Biochemist: Which surface does the binder cover? The target is a Pseudomonadota protein annotated as "RNA signal recognition particle 4.5S RNA", possibly just one domain of it.

Target sequence: MSYVWGFLVAVPEENKAAYIESAGKSWPLFRDYGATAHWECWEEDVPEGEVTSFPMAVKREPGEKVVFSWVVFPDKATATRCHESFGNDRRWDDLSMPFDGKRMVYGYFDQVFAQTA

Starting minibinder, 74 residues: DRAYTASLARRLGFESLEDFKRAIESPDAREIFEERARRLPISAEDVEEGVRFANRYNRQRIVQGDAYERLIFG

Structural biologist: Mainly the target's helices and loops from Phe86 to Tyr106, where acidic Asp93 and Asp94 lie among hydrophobic Phe86, Trp92, Leu95 and Met97. Binder helix 4 covers that stretch, while the binder loop carrying Pro27 reaches target Pro12 and Phe99. Every structure and binding outcome here comes from computation, not measurement.

Biochemist: With that binder as the baseline, is binding gained or reduced with p.Arg52Gly and p.Arg56Lys?

Structural biologist: Greatly reduced, by prediction. Both helix 4 arginines form salt bridges with target Asp93, and Arg52 also pairs with target Asp94. The variant cannot be placed reliably, so I can only infer that glycine sacrifices this pairing and may loosen the helix.

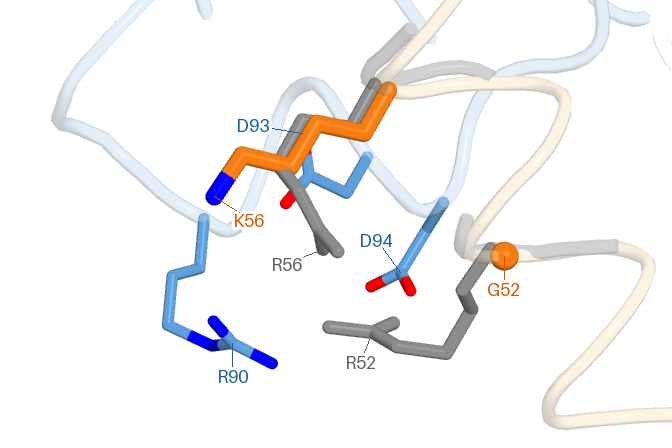
Substitutions p.Arg52Gly and p.Arg56Lys near target Arg90, Asp93 and Asp94, with old side chains gray, new ones orange and target residues blue. The close-ups each come from a single predicted structure, whose polar contacts are dashed; the text goes by what most predictions agree on, which may be fewer bonds.

Biochemist: How do you rate p.Asn55Ser with p.Arg59Leu for affinity: positive, negative or null?

Structural biologist: Negative, in the prediction. On helix 4, Asn55 hydrogen-bonds to the target backbone at Asp93 and Leu95, and Arg59 at Trp92 and Leu95. Serine keeps only the Leu95 bond. Leucine still meets target Phe86 and Trp92, but loses Met97, and its side chain cannot hydrogen-bond.

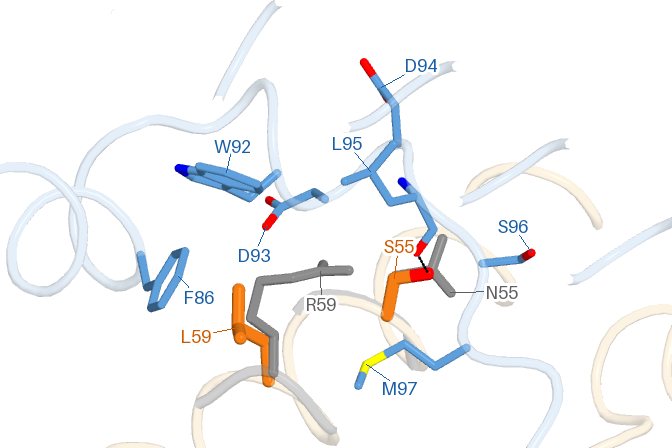
Substitutions p.Asn55Ser and p.Arg59Leu with target Phe86, Trp92, Asp93 and Leu95.

Biochemist: Does p.Asn55Ala with p.Asn58Tyr raise, lower or preserve binding?

Structural biologist: It lowers predicted binding. Tyrosine extends binder position 58 beyond target Met97 to Gly101 and Lys102, but alanine gives up Asn55's bonds to the target backbone. The added surface may not repay that loss.

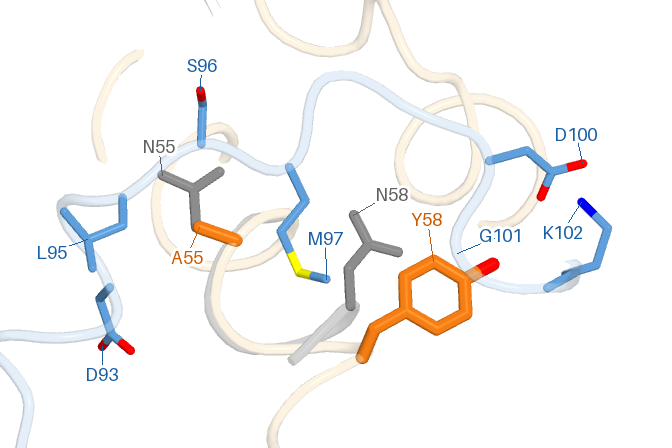
Substitutions p.Asn55Ala and p.Asn58Tyr with target Asp93, Met97, Gly101 and Lys102.

Biochemist: Are p.Arg52Tyr, p.Asn55Asp and p.Arg56Ser a good idea or a bad one?

Structural biologist: Bad; predicted binding drops sharply, and no dependable complex emerges. The arginines pairing with target Asp93 are gone, and an acid now sits beside it, plausibly turning attraction into repulsion.

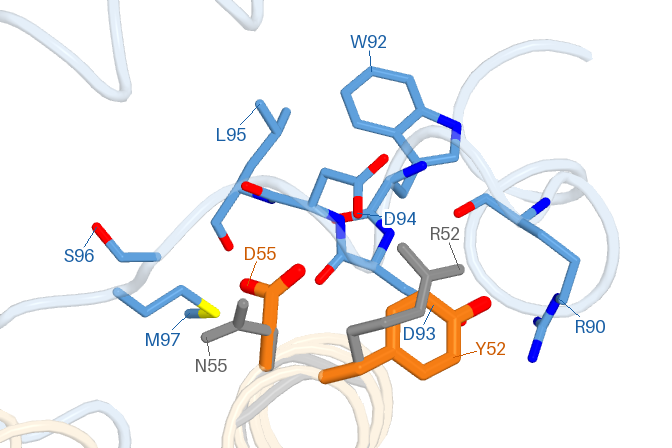
Substitutions p.Asn55Asp and p.Arg52Tyr, overlaid on the baseline pose, near target Asp93 and Asp94.

Biochemist: Is p.Arg52Tyr with p.Arg59Ile worth synthesizing for tighter binding?

Structural biologist: No, it is expected to bind far worse, and its placement is uncertain. Tyrosine cannot reproduce Arg52's salt bridges, nor isoleucine Arg59's bonds to the target backbone, so helix 4 may lose two anchors at once.

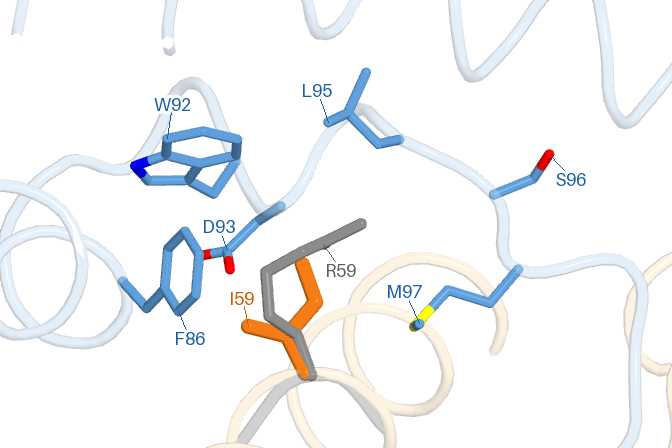
Substitution p.Arg59Ile beside target Phe86, Trp92 and Met97.

Biochemist: Still on the starting baseline, is binding gained or reduced with p.Asp28Tyr and p.Ala29Tyr?

Structural biologist: Gained, by prediction, and this becomes the baseline. In the binder loop, Asp28 hydrogen-bonds to target Asn15 but sits near the similarly charged Glu14. Tyr28 instead hydrogen-bonds to Glu14 and rests against it and target Pro12. On helix 3, where alanine has no lasting contact, Tyr29 lies against target Met97 and bonds to its backbone. Either tyrosine could supply the gain.

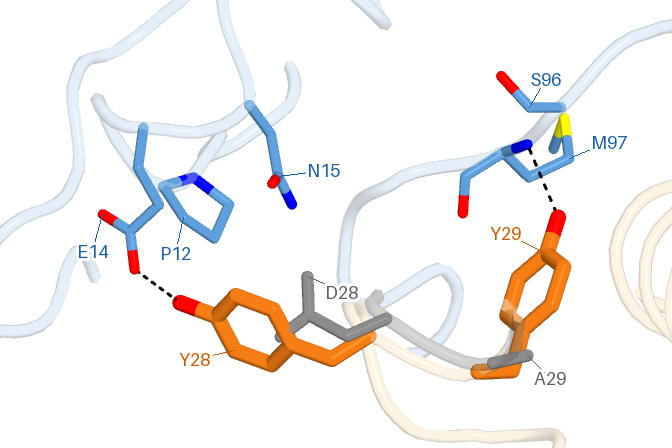
Substitutions p.Asp28Tyr and p.Ala29Tyr with target Pro12, Glu14, Asn15 and Met97.

Biochemist: Rate p.Arg56Lys with p.Arg59Phe for affinity.

Structural biologist: Null, as modelled, so the baseline stays. Lysine remains against target Asp93 without the salt bridge. Phenylalanine loses Arg59's hydrogen bonds but still contacts target Phe86, Trp92 and Met97. An aromatic ring may suit that hydrophobic patch, and new bonds from binder Arg52 and Gln60 to the target backbone may compensate too.

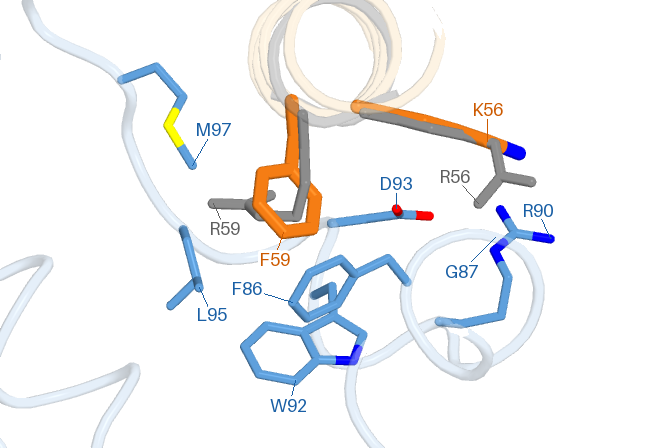
Substitutions p.Arg56Lys and p.Arg59Phe with target Phe86, Trp92, Asp93 and Met97.

Biochemist: Do p.Tyr29Leu and p.Asn55Trp raise, lower or preserve binding?

Structural biologist: They lower predicted binding severely, leaving no trustworthy arrangement. Leucine lacks the hydroxyl to bond with target Met97's backbone, and tryptophan may be too bulky for Asn55's place against target Asp93 and Leu95.

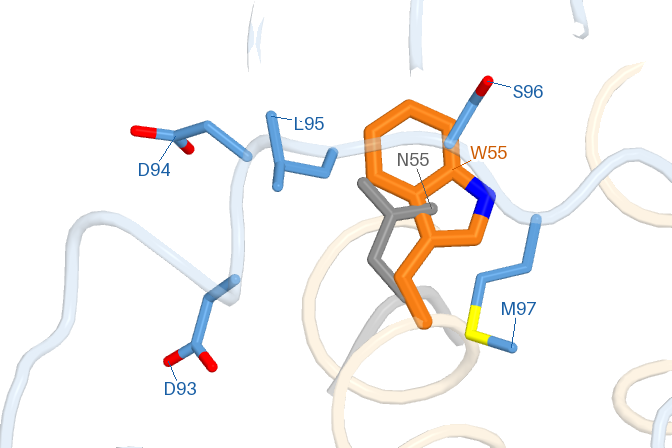
Substitution p.Asn55Trp near target Asp93, Leu95 and Met97.

Biochemist: Good idea or bad: p.Tyr28Leu, p.Glu31Asp and p.Gln60Tyr?

Structural biologist: Bad; computed binding falls steeply. Leu28 only grazes target Asn15, abandoning tyrosine's hold on Pro12 and Glu14. On helix 4, Tyr60 trades a hydrogen bond to target Gly87's backbone for contact with Phe86 and Gly87. Binder position 31 has no stable contact either way, so I suspect the other two.

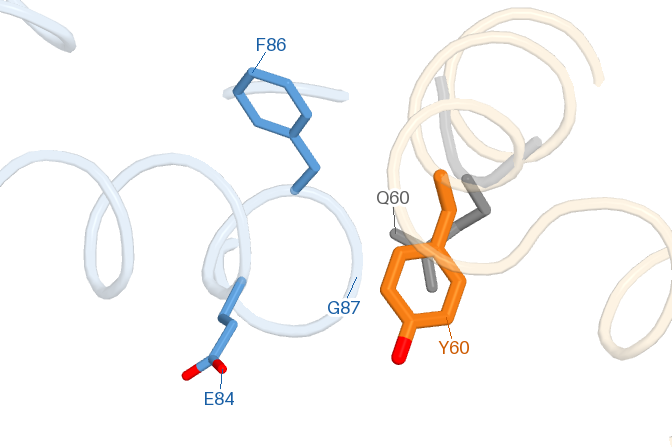
Substitution p.Gln60Tyr beside target Glu84, Phe86 and Gly87.

Biochemist: Would p.Arg36Ala with p.Val63Ile be worth making?

Structural biologist: Likely yes; predicted binding improves, and both join the baseline. Ile63 on helix 4 meets target His83 and Phe86 as valine does, perhaps filling the space better. Position 36 on helix 3 makes no steady contact. Binder Arg59 also shifts, gaining a salt bridge to target Asp93 and a bond to Phe86's backbone while releasing Leu95 and Met97, and binder Gln60 loses its hydrogen bond. Neither substitution can take sole credit.

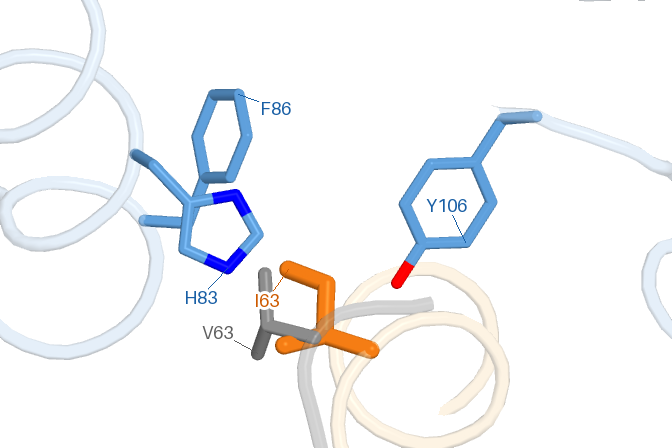
Substitution p.Val63Ile with target His83, Phe86 and Tyr106.

Biochemist: Is binding gained or reduced with p.Glu25Asp and p.Arg61Met?

Structural biologist: Reduced, the prediction says. Position 25 on helix 2 keeps its salt bridge to target Lys102. Arg61 lies against that lysine despite their like charges, whereas methionine makes no lasting contact, and binder Ile63 loses target His83. Lost packing may outweigh the relief of repulsion.

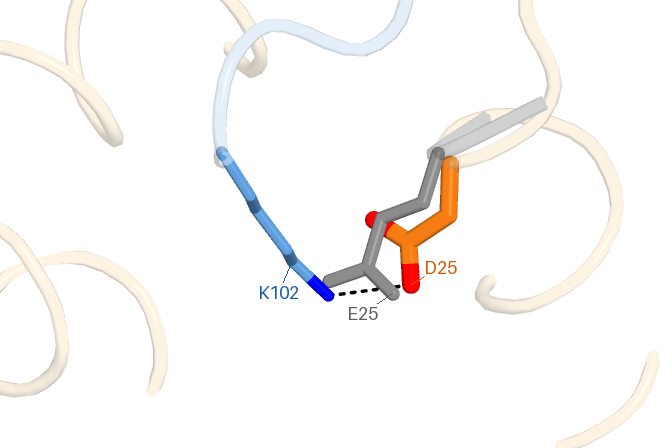
Substitution p.Glu25Asp beside target Lys102.

Biochemist: Positive, negative or null for p.Pro27Tyr with p.Gln60Tyr?

Structural biologist: Strongly negative for predicted affinity. Tyr27 keeps proline's contacts with target Pro12 and Phe99 and adds Asp100, but the backbone bond to target Asn15 disappears, and binder Tyr28 stops nestling against Pro12 and Glu14. Tyr60 meets target Phe86 and Gly87 more fully than glutamine does. A disturbed loop is plausible, though Tyr60 may share the blame.

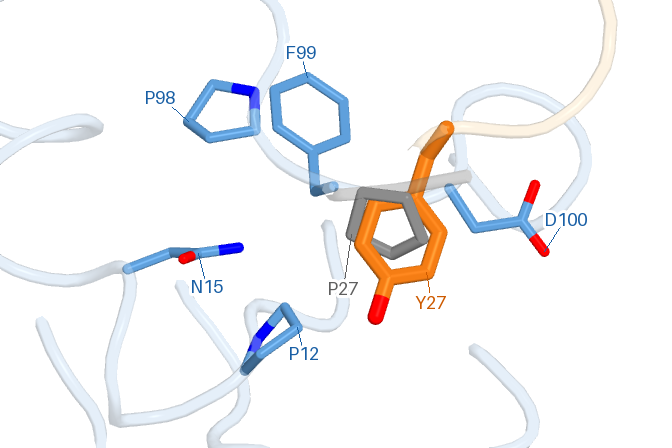
Substitution p.Pro27Tyr with target Pro12, Asn15, Phe99 and Asp100.

Biochemist: Does p.Pro27Tyr paired with p.Arg56Leu raise, lower or preserve binding?

Structural biologist: It lowers modelled binding greatly, with no credible docking. The loop loses proline's rigidity, and leucine can form neither Arg56's salt bridge to target Asp93 nor its bond to Gly87's backbone. Both losses could matter.

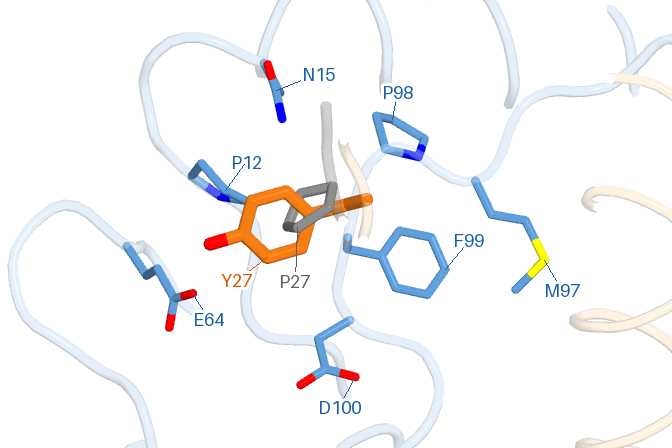
Substitution p.Pro27Tyr near target Pro12, Asn15, Pro98 and Phe99.

Biochemist: Is p.Glu31Arg with p.Arg52Glu a good or bad idea?

Structural biologist: Bad; expected binding drops. On helix 3, Glu31 only brushes target Asn15, and arginine gains a salt bridge to target Glu14. But Glu52 puts negative charge beside target Asp94, Arg52's partner, which probably costs more.

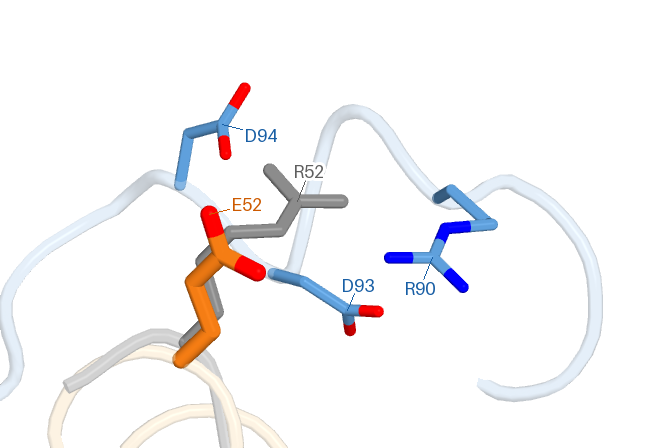
Substitution p.Arg52Glu with target Arg90, Asp93 and Asp94.

Biochemist: Is a design with p.Lys21Arg, p.Asn55Arg and p.Arg61His worth synthesizing?

Structural biologist: No, it is predicted to bind far worse, and its contacts cannot be read reliably. In the baseline, binder Lys21 and Arg61 sit near target Lys102. Arginine at 55 might complement target Asp93 in charge, yet may be too long for asparagine's backbone bond.

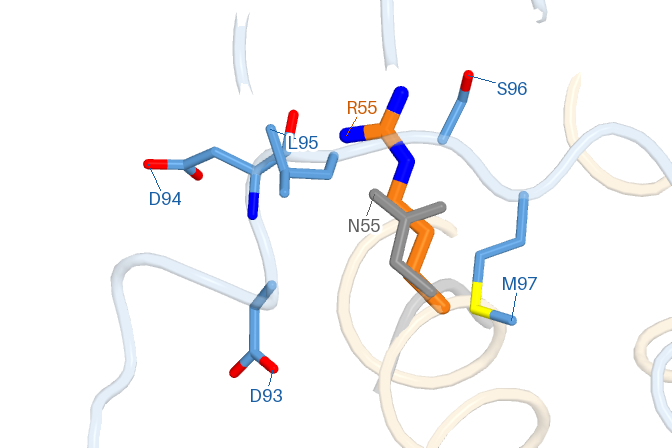
Substitution p.Asn55Arg near target Asp93, Asp94 and Leu95.

Biochemist: Is binding gained or reduced with p.Tyr28Asn and p.Ile63Arg?

Structural biologist: Reduced, as computed. Asn28 hydrogen-bonds to target Asn15 but gives up Pro12 and Glu14. Arg63 retains target His83 and loses Phe86. Both positions seem to benefit from nonpolar contact that these polar replacements supply less well.

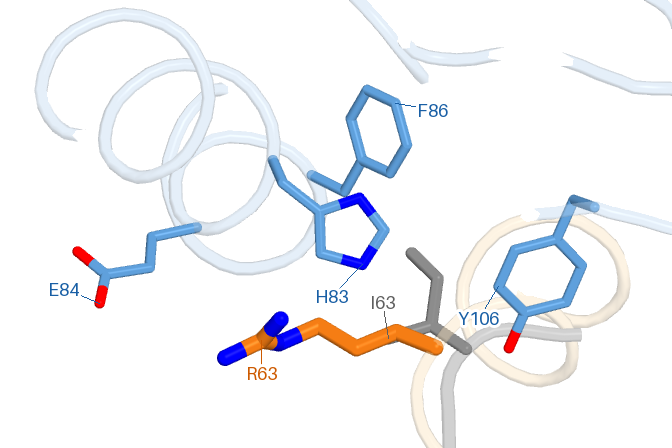
Substitution p.Ile63Arg beside target His83, Glu84 and Phe86.

Biochemist: How would you rate p.Pro27Val with p.Asn55Lys?

Structural biologist: Very negative, by prediction, and the binder finds no convincing position. Valine may fail to hold the loop against target Pro12 and Asn15, while lysine lacks the short amide that bonds to target Asp93's backbone.

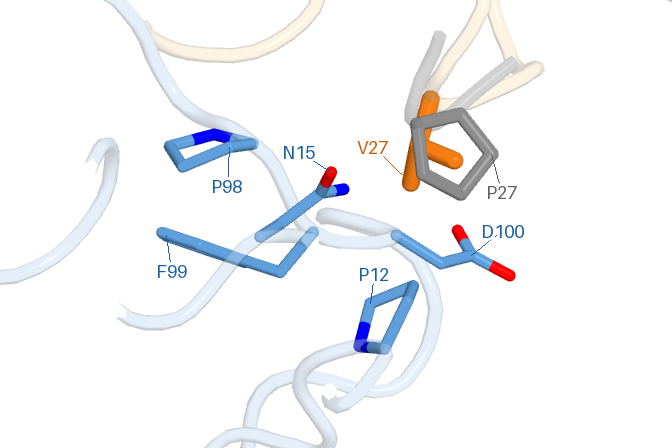
Substitution p.Pro27Val near target Pro12, Asn15 and Phe99.

Biochemist: Do p.Pro27Val, p.Asn58Met and p.Ile63Gln raise, lower or preserve binding?

Structural biologist: They lower it markedly in the prediction. Val27 touches target Pro98 and Phe99 but loses Pro12 and Asn15, and binder Tyr28 and Tyr29 lose packing too. Met58 keeps asparagine's contact with target Met97. Gln63 exchanges packing against target His83 and Phe86 for a bond to His83's backbone. The interface appears to loosen in two places.

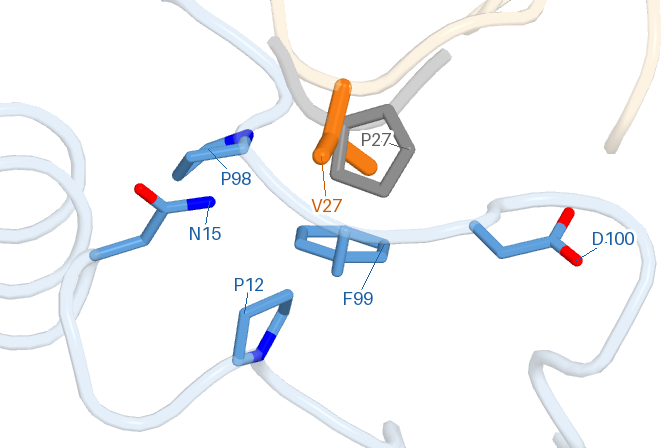
Substitution p.Pro27Val with target Pro12, Pro98 and Phe99.

Biochemist: Good idea or bad: p.Pro41Gly, p.Gly50Ile and p.Gln60Met?

Structural biologist: Good; predicted affinity rises, and all three are kept. Met60 settles against target Gly87, where glutamine only skims Phe86 and Gly87. Binder positions 41, in a loop, and 50, in helix 4, make no stable contact before or after. Replacing Gly50 might steady the helix, but the contacts cannot apportion the gain.

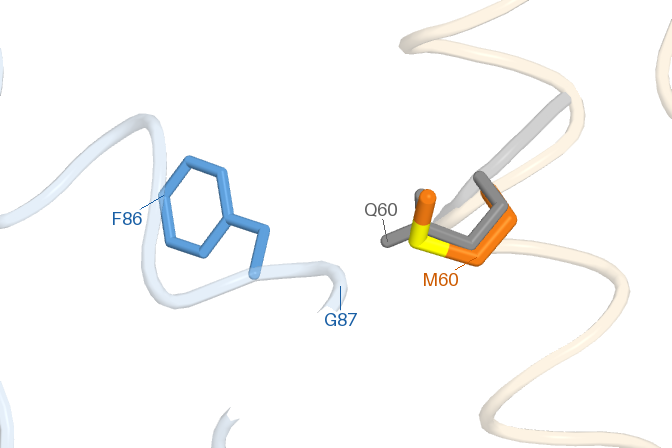
Substitution p.Gln60Met beside target Phe86 and Gly87.

Biochemist: Which design is best overall?

Structural biologist: That one, predicted to bind far better than the start, with a confidently modelled interface. It carries p.Asp28Tyr, p.Ala29Tyr, p.Arg36Ala, p.Pro41Gly, p.Gly50Ile, p.Gln60Met and p.Val63Ile.

Its sequence: DRAYTASLARRLGFESLEDFKRAIESPYYREIFEEAARRLGISAEDVEEIVRFANRYNRMRIIQGDAYERLIFG

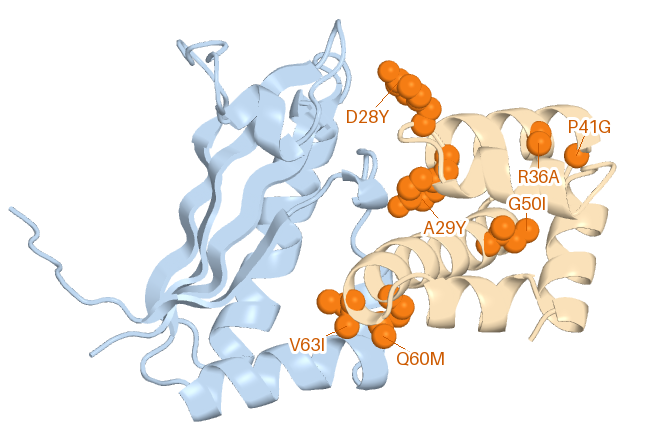
The final complex, with target pale blue, binder pale orange and side chains that differ from the start as orange spheres.

Biochemist: What does this target want from a binder?

Structural biologist: The substitutions all come in groups, so individual preferences are inferences. On binder helix 4, the predictions favor positive charge at 52 and 56 facing target Asp93 and Asp94, and Asn55 bonding to the target backbone. They favor arginine at 59 against target Phe86 and Trp92, with phenylalanine apparently tolerated. Nonpolar Met60, Ile62 and Ile63 cover target Gly87, Met104, Tyr106, His83 and Phe86, while binder Arg61 is worth keeping against target Lys102.

At the other patch, they favor binder Pro27 followed by two tyrosines, combining packing and hydrogen bonds across target Pro12, Glu14, Asn15 and Met97. They disfavor acids facing the target's aspartates, replacing binder Pro27 or Asn55, tyrosine at 60, and polar side chains at 63.